# Designing a minibinder against a Bacteroidales hemerythrin family protein

The target is a hemerythrin family protein from a Bacteroidales bacterium.

Target sequence: MSNCKTIVWSEELTVNEGRIDNQHKEIFEIINSFVFENEINSGAAKLAELLSKLTDYSLVHFKEEEHYMKVNKFPHIAEHRALHKYYIKRVALFNLNYSNIIPTNSDEVCEFLIKWWIKHILEQDFKYKLHIDQIR

Starting binder: SDEDEEEEFKKMIEELREMLEEMIENDDSSDDEFIKLIFFIRKIIKKMSGNENAVKILRRLLKRFVEAFLN

Backbone model:
Amino acid sequence: MSNCKTIVWSEELTVNEGRIDNQHKEIFEIINSFVFENEINSGAAKLAELLSKLTDYSLVHFKEEEHYMKVNKFPHIAEHRALHKYYIKRVALFNLNYSNIIPTNSDEVCEFLIKWWIKHILEQDFKYKLHIDQIR
Amino acid sequence: SDEDEEEEFKKMIEELREMLEEMIENDDSSDDEFIKLIFFIRKIIKKMSGNENAVKILRRLLKRFVEAFLN
């Protein structure tokens, strides 16, 4: 049974910053498009397009999120940036594979995206949420 | 020839892939390793400048790594 299934943003995922929450919602929408297209076997080109869109949006999001951490003086920004860099390396490899150079396991890509984003928000983004909530 | 260019491109892309896999396996997010990736991608782009589709893909990848490194 595949773990490539639709994900839903809920208020339990809030980081108490509306702009960042909206970016997380947009990320979930792109991932859900990937989930749908993978389920209907749309093919490597369509999945690569969605992964590329997600990668580009993630970079914009990471830049704004890291700025938010910086202006709020979150003490562990360097550690958080390292996790963002890991994500970019992983998705860059998937993007490169999809360019019809190397066969790609789309279920593996899908499961990585879902697991990484949910885990990252709940385990890592919540660290800056809790820090910022305490100084308000 | 077109066949020779395609084979050379495939080899350089495979080398880039192996480089990425090694960095992921070692959990290496150091500035030095990102600099290596950036220089290698630039090297491929210069060598393959006559292949517009390959250059477009690689420039997009380069932009992503530069943004990750500088942010």

All structures and binding effects described here, however plausible, were computed rather than measured.

## Helices 1 and 3 against the target's Y86–I102 stretch

The first trial was L20I, and predicted binding went up. In the binder's helix 1, L20 had rested against the target's K89 and L93, and isoleucine kept the same partners. Its earlier branch point may have fitted more snugly between the leucine and the lysine's hydrocarbon stem, though the contacts alone did not explain the gain. L20I became part of the baseline, the best design so far.

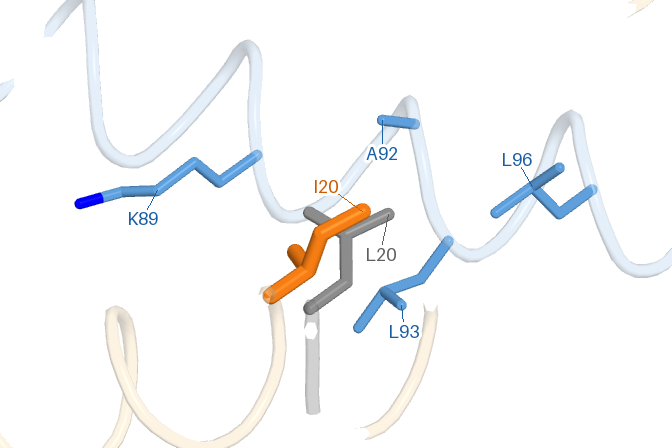
L20I near the target's K89, A92, L93 and L96, with the old side chain gray, the new one orange and target residues blue. Throughout, dashed lines are the polar contacts of just the one model drawn; the text counts only contacts that most of the models share.

Carrying I57R, the binder was predicted to attach less firmly. This helix 3 position touched the target's S99 as either isoleucine or arginine. The new charge found no salt bridge, but the unchanged contact offered no clear reason for the decline. The baseline kept I57.

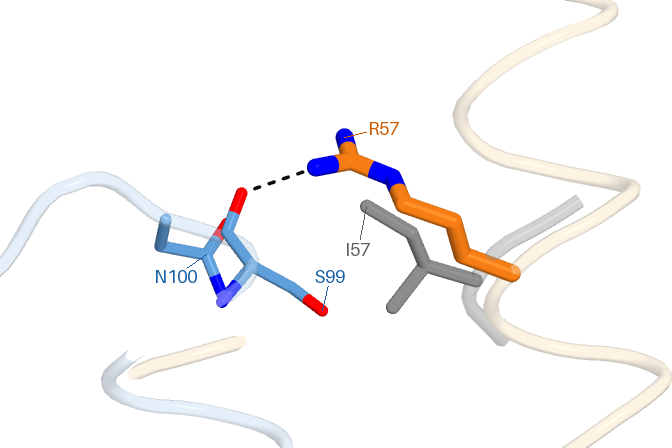
I57R beside the target's S99 and N100.

With I13K, the computed affinity seemed lower than the baseline's. I13, in helix 1, had no consistent target contact in this baseline, whereas lysine reached the target's L96. Elsewhere, the binder's F34 met the target's K89, and the backbone of binder F69 hydrogen bonded to target R81. A charge beside a leucine may have cost more than these additions returned, and the mutation was dropped.

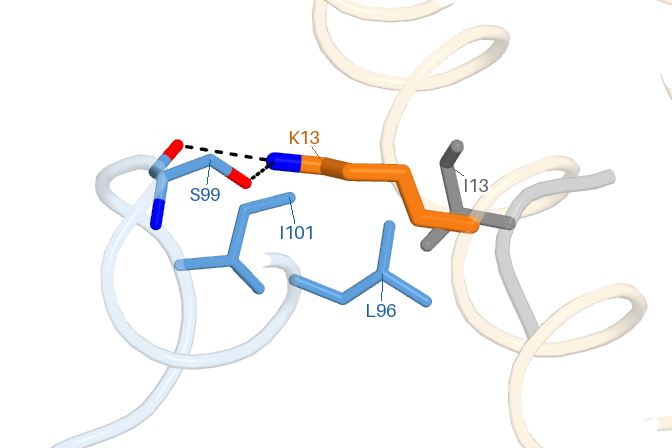
I13K with the target's L96, S99 and I101.

After F65Y, the modelled interface was far less stable. F65, on helix 3, had lain against the target's I88, K89 and A92, but the variant could not be placed on the target with confidence. Tyrosine adds only a hydroxyl, which this largely nonpolar patch may have had no room or partner for. F65 stayed.

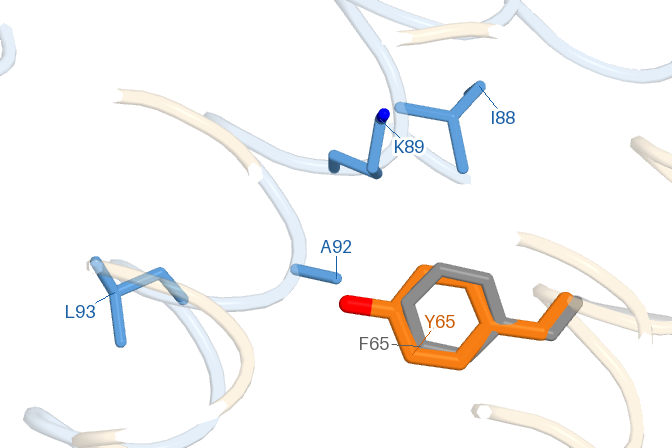
F65Y with the target's I88, K89, A92 and L93.

Next came I24V, which lowered predicted binding. Both side chains, on helix 1, contacted the target's Y86, K89 and R90. Valine is one carbon shorter, so it probably filled the space between the ring and the two long side chains less completely. Isoleucine was retained.

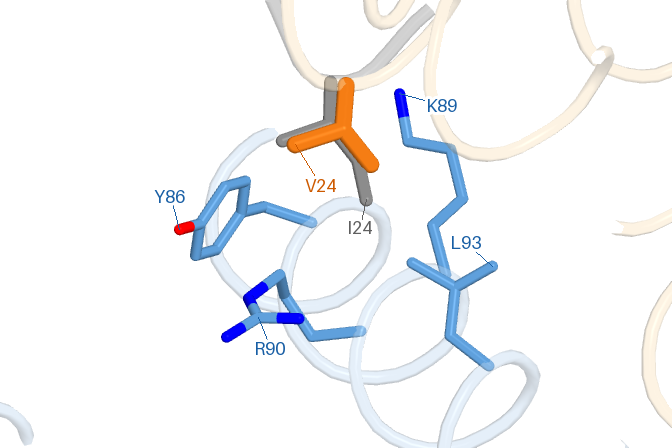
I24V among the target's Y86, K89, R90 and L93.

A binder carrying R17E + E67G was expected to hold the target far less firmly, and it had no reliable bound position. In helix 1, R17 had stretched across the target's L93, L96 and I102 and hydrogen bonded to N97. In helix 3, E67 had only grazed the target's L59. Glutamate lacks arginine's reach and hydrogen bond donors, while glycine tends to loosen a helix. Either could have been responsible, and neither was kept.

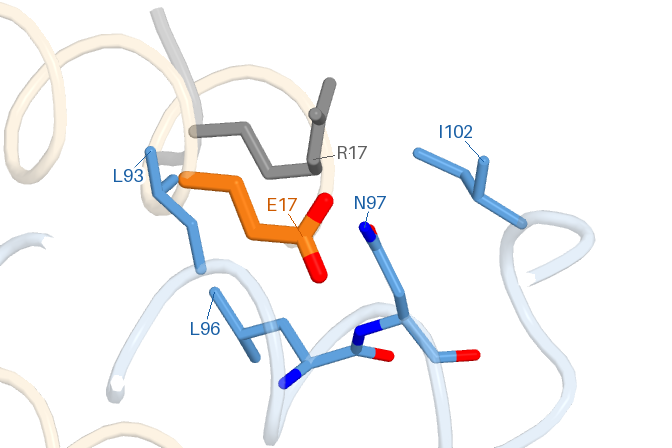
R17E, laid onto the earlier design's pose, with the target's L93, L96, N97 and I102.

For M23R + I24Q, predicted affinity appeared far below the baseline's, again with no trustworthy placement. These helix 1 neighbors had both touched the target's K89, with I24 also meeting Y86 and R90. Arginine may have been repelled by that positive surface, and glutamine may have weakened the hydrophobic packing. The trial could not separate the two effects, and both mutations were discarded.

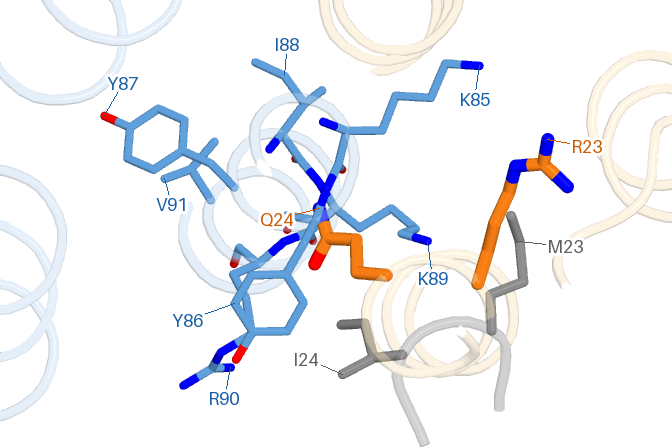
M23R + I24Q, laid onto the earlier design's pose, beside target residues K85 through V91.

## Helix 3 and the early turns of helix 1

The interface after R64W was predicted to be more stable. On helix 3, R64 had formed a salt bridge with the target's D56 and a hydrogen bond with S52, while leaning on T55 and L59. Tryptophan lay against S52, T55 and L59, extended to A92 and N95, and hydrogen bonded to D56.

Its broad ring apparently spanned two target helices, while the ring NH still offered the aspartate a partner. Nearby, the binder's K63 took up a salt bridge with D56, and binder residues L61 and E67 settled against the target's N95 and L59, respectively. R64W joined the baseline.

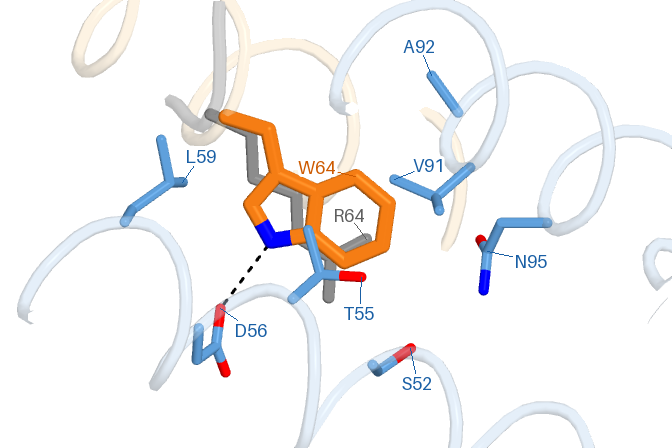
R64W with the target's S52, T55, D56, L59, V91, A92 and N95.

I13V left predicted binding about where it was. In this baseline, the binder's I13 touched the target's L96 and I101, and valine kept only L96. Together with the lysine result, this suggested that staying nonpolar mattered more here than reaching I101. With nothing gained, I13 remained.

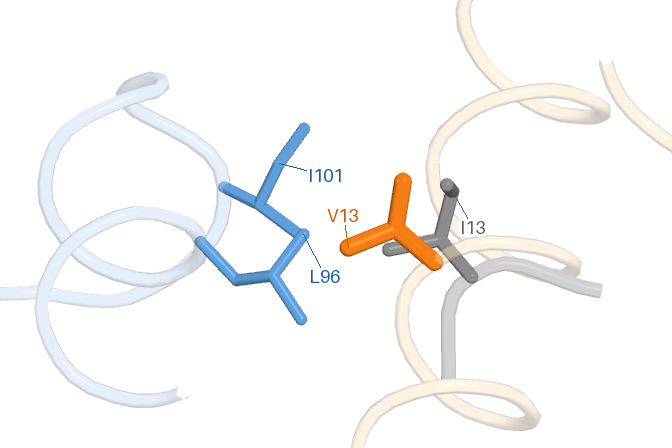
I13V next to the target's L96 and I101.

Carrying F65Y, now on the baseline containing W64, the binder was predicted to attach far less firmly. This time a bound structure was available, in which tyrosine kept the target's K89 and A92 but lost I88. The binder's S29 and D31 also let go of the target's K85, and binder L61 left target N95. Seeing the same penalty on two baselines strengthened the inference that the hydroxyl did not suit this site. Phenylalanine stayed.

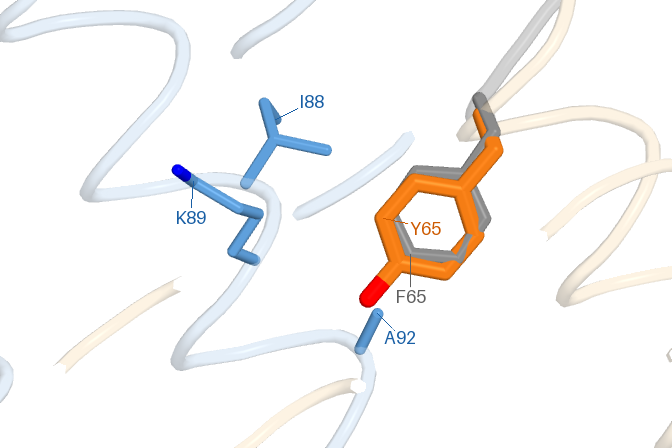
F65Y with the target's I88, K89 and A92.

The L58V variant's computed affinity seemed about the same as the baseline's. Neither side chain at this helix 3 position made lasting contact with the target. The binder's S29, D31 and F34 lost the target's K85, while binder F69 picked up K85 and K89. The contacts around K85 thus appeared able to rearrange at little cost. L58V was not adopted.

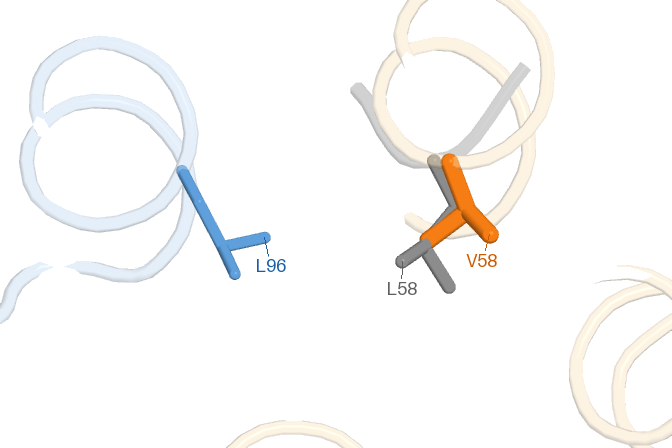
L58V with the target's L96.

After E14D, the modelled interface was about as stable as before. In helix 1, E14 had brushed the target's I102, and the shorter aspartate brushed N100 instead, a residue that the binder's I13 now also met. Shortening a side chain at the rim while preserving its charge apparently changed little. The baseline kept E14.

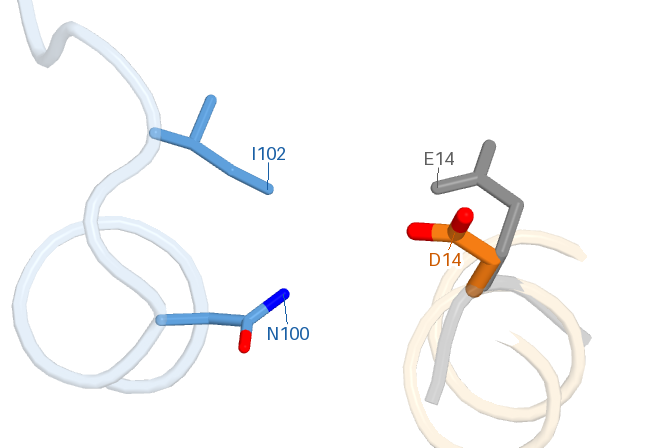
E14D near the target's N100 and I102.

## The binder's loop and the edges of the interface

With S29N + I57R, predicted binding rose. In the loop after helix 1, S29 had touched the target's A82 and K85 and hydrogen bonded to K89. Asparagine kept K85 and the hydrogen bond but gave up A82, and R57 met the target's S99 just as isoleucine had. The binder's R60 gained a salt bridge with target D56, and binder F69 reached target K85. Meanwhile, the binder's D31 and F34 lost K85, and its L61 lost the target's N95.

I57R alone had lowered predicted binding on an earlier baseline, and S29N was never tried alone, so the gain could be assigned only to the pair in this setting. Both entered the baseline.

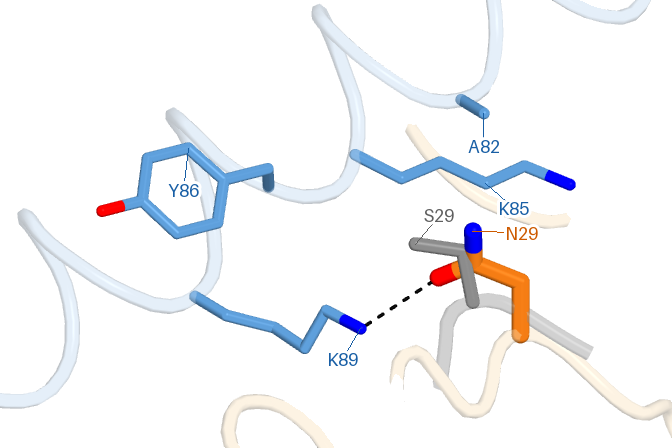
S29N with the target's A82, K85, Y86 and K89.

Carrying N53F + R60K, both in helix 3, the binder was expected to attach less firmly. N53 had made no regular target contact, and phenylalanine only skimmed the target's S99. R60 had formed salt bridges with the target's E49 and D56 and touched S52, whereas lysine held only D56. The binder's K63 gained a bridge to D56, but its L61 lost the target's L96. Arginine's wider charged head may have been better at spanning the acidic residues, although a largely unburied phenylalanine could also have hurt. The pair was dropped.

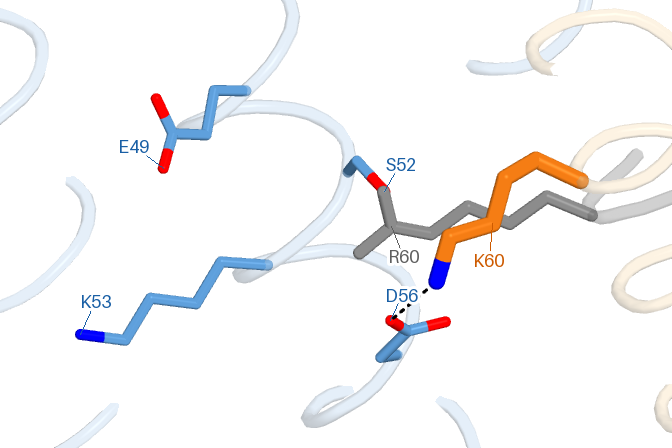
R60K with the target's E49, S52, K53 and D56.

L16I seemed to lower the computed affinity. In helix 1, L16 had sat against the target's L96, which isoleucine scarcely reached. The binder's I24, R57 and L61 also lost the target's Y86, S99 and A92, respectively, hinting that the different branching had shifted the helices. The swap favored at position 20 did not transfer one turn away, and L16 stayed.

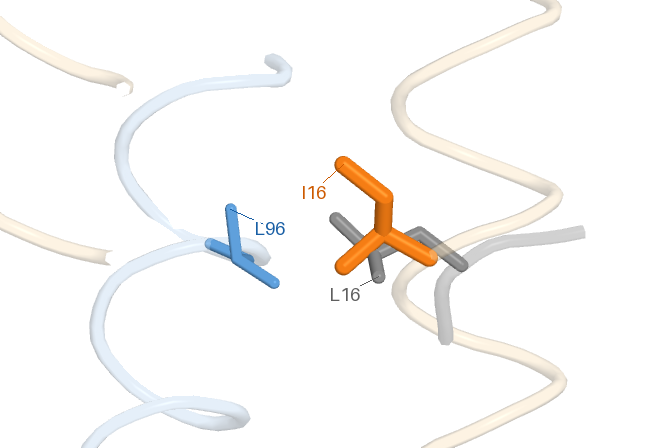
L16I beside the target's L96.

After K11R + D28S, the predicted interface was about as stable as the baseline's. Position 11, in helix 1, made no persistent target contact with either residue. Loop position 28 hydrogen bonded to the target's K89 through its backbone, which serine could do as well as aspartate. The binder's F65 lost the target's I88 without an evident net cost, so that loss alone probably did not explain the earlier tyrosine penalty. Neither mutation was carried forward.

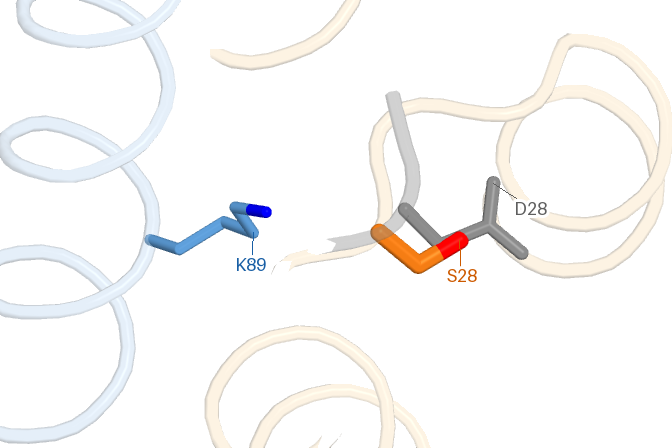
D28S next to the target's K89.

## The whole interface

The best design carried L20I + S29N + I57R + R64W. It was predicted to bind far better than the starting binder, with a confidently modelled interface.

Final binder: SDEDEEEEFKKMIEELREMIEEMIENDDNSDDEFIKLIFFIRKIIKKMSGNENAVKRLRRLLKWFVEAFLN

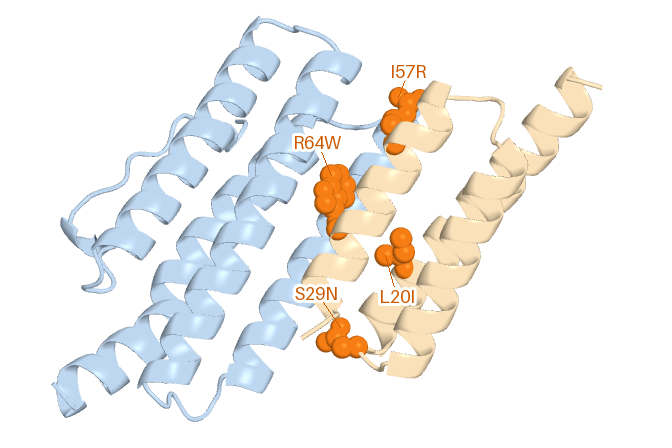
The final complex, with the target pale blue, the binder pale orange and the side chains that differ from the start as orange spheres.

The predictions favor a closely fitted hydrophobic face against the target's helix from Y86 to L96. On the binder, that means leucine at 16, isoleucine at 20 and 24, and phenylalanine at 65, with isoleucine or valine at 13. At 64 they favor tryptophan, which can lie across the target's T55, L59 and N95 while hydrogen bonding to D56.

Around this core, the favored design keeps R17 reaching the target's N97, R60 facing the target's acidic E49 and D56, and the loop backbone bonded to target K89. The evidence for both arginines comes from paired mutations, and N29 and R57 are supported only together. Binder positions 11, 14, 28 and 58 appear tolerant of the modest changes tried.

The predictions argue most strongly against tyrosine at 65 and the pairs R17E + E67G and M23R + I24Q. They also disfavor lysine at 13, isoleucine at 16, valine at 24 and N53F + R60K. Across the hydrophobic face, they favor side chains that match the target in exact shape and bring no extra polar group.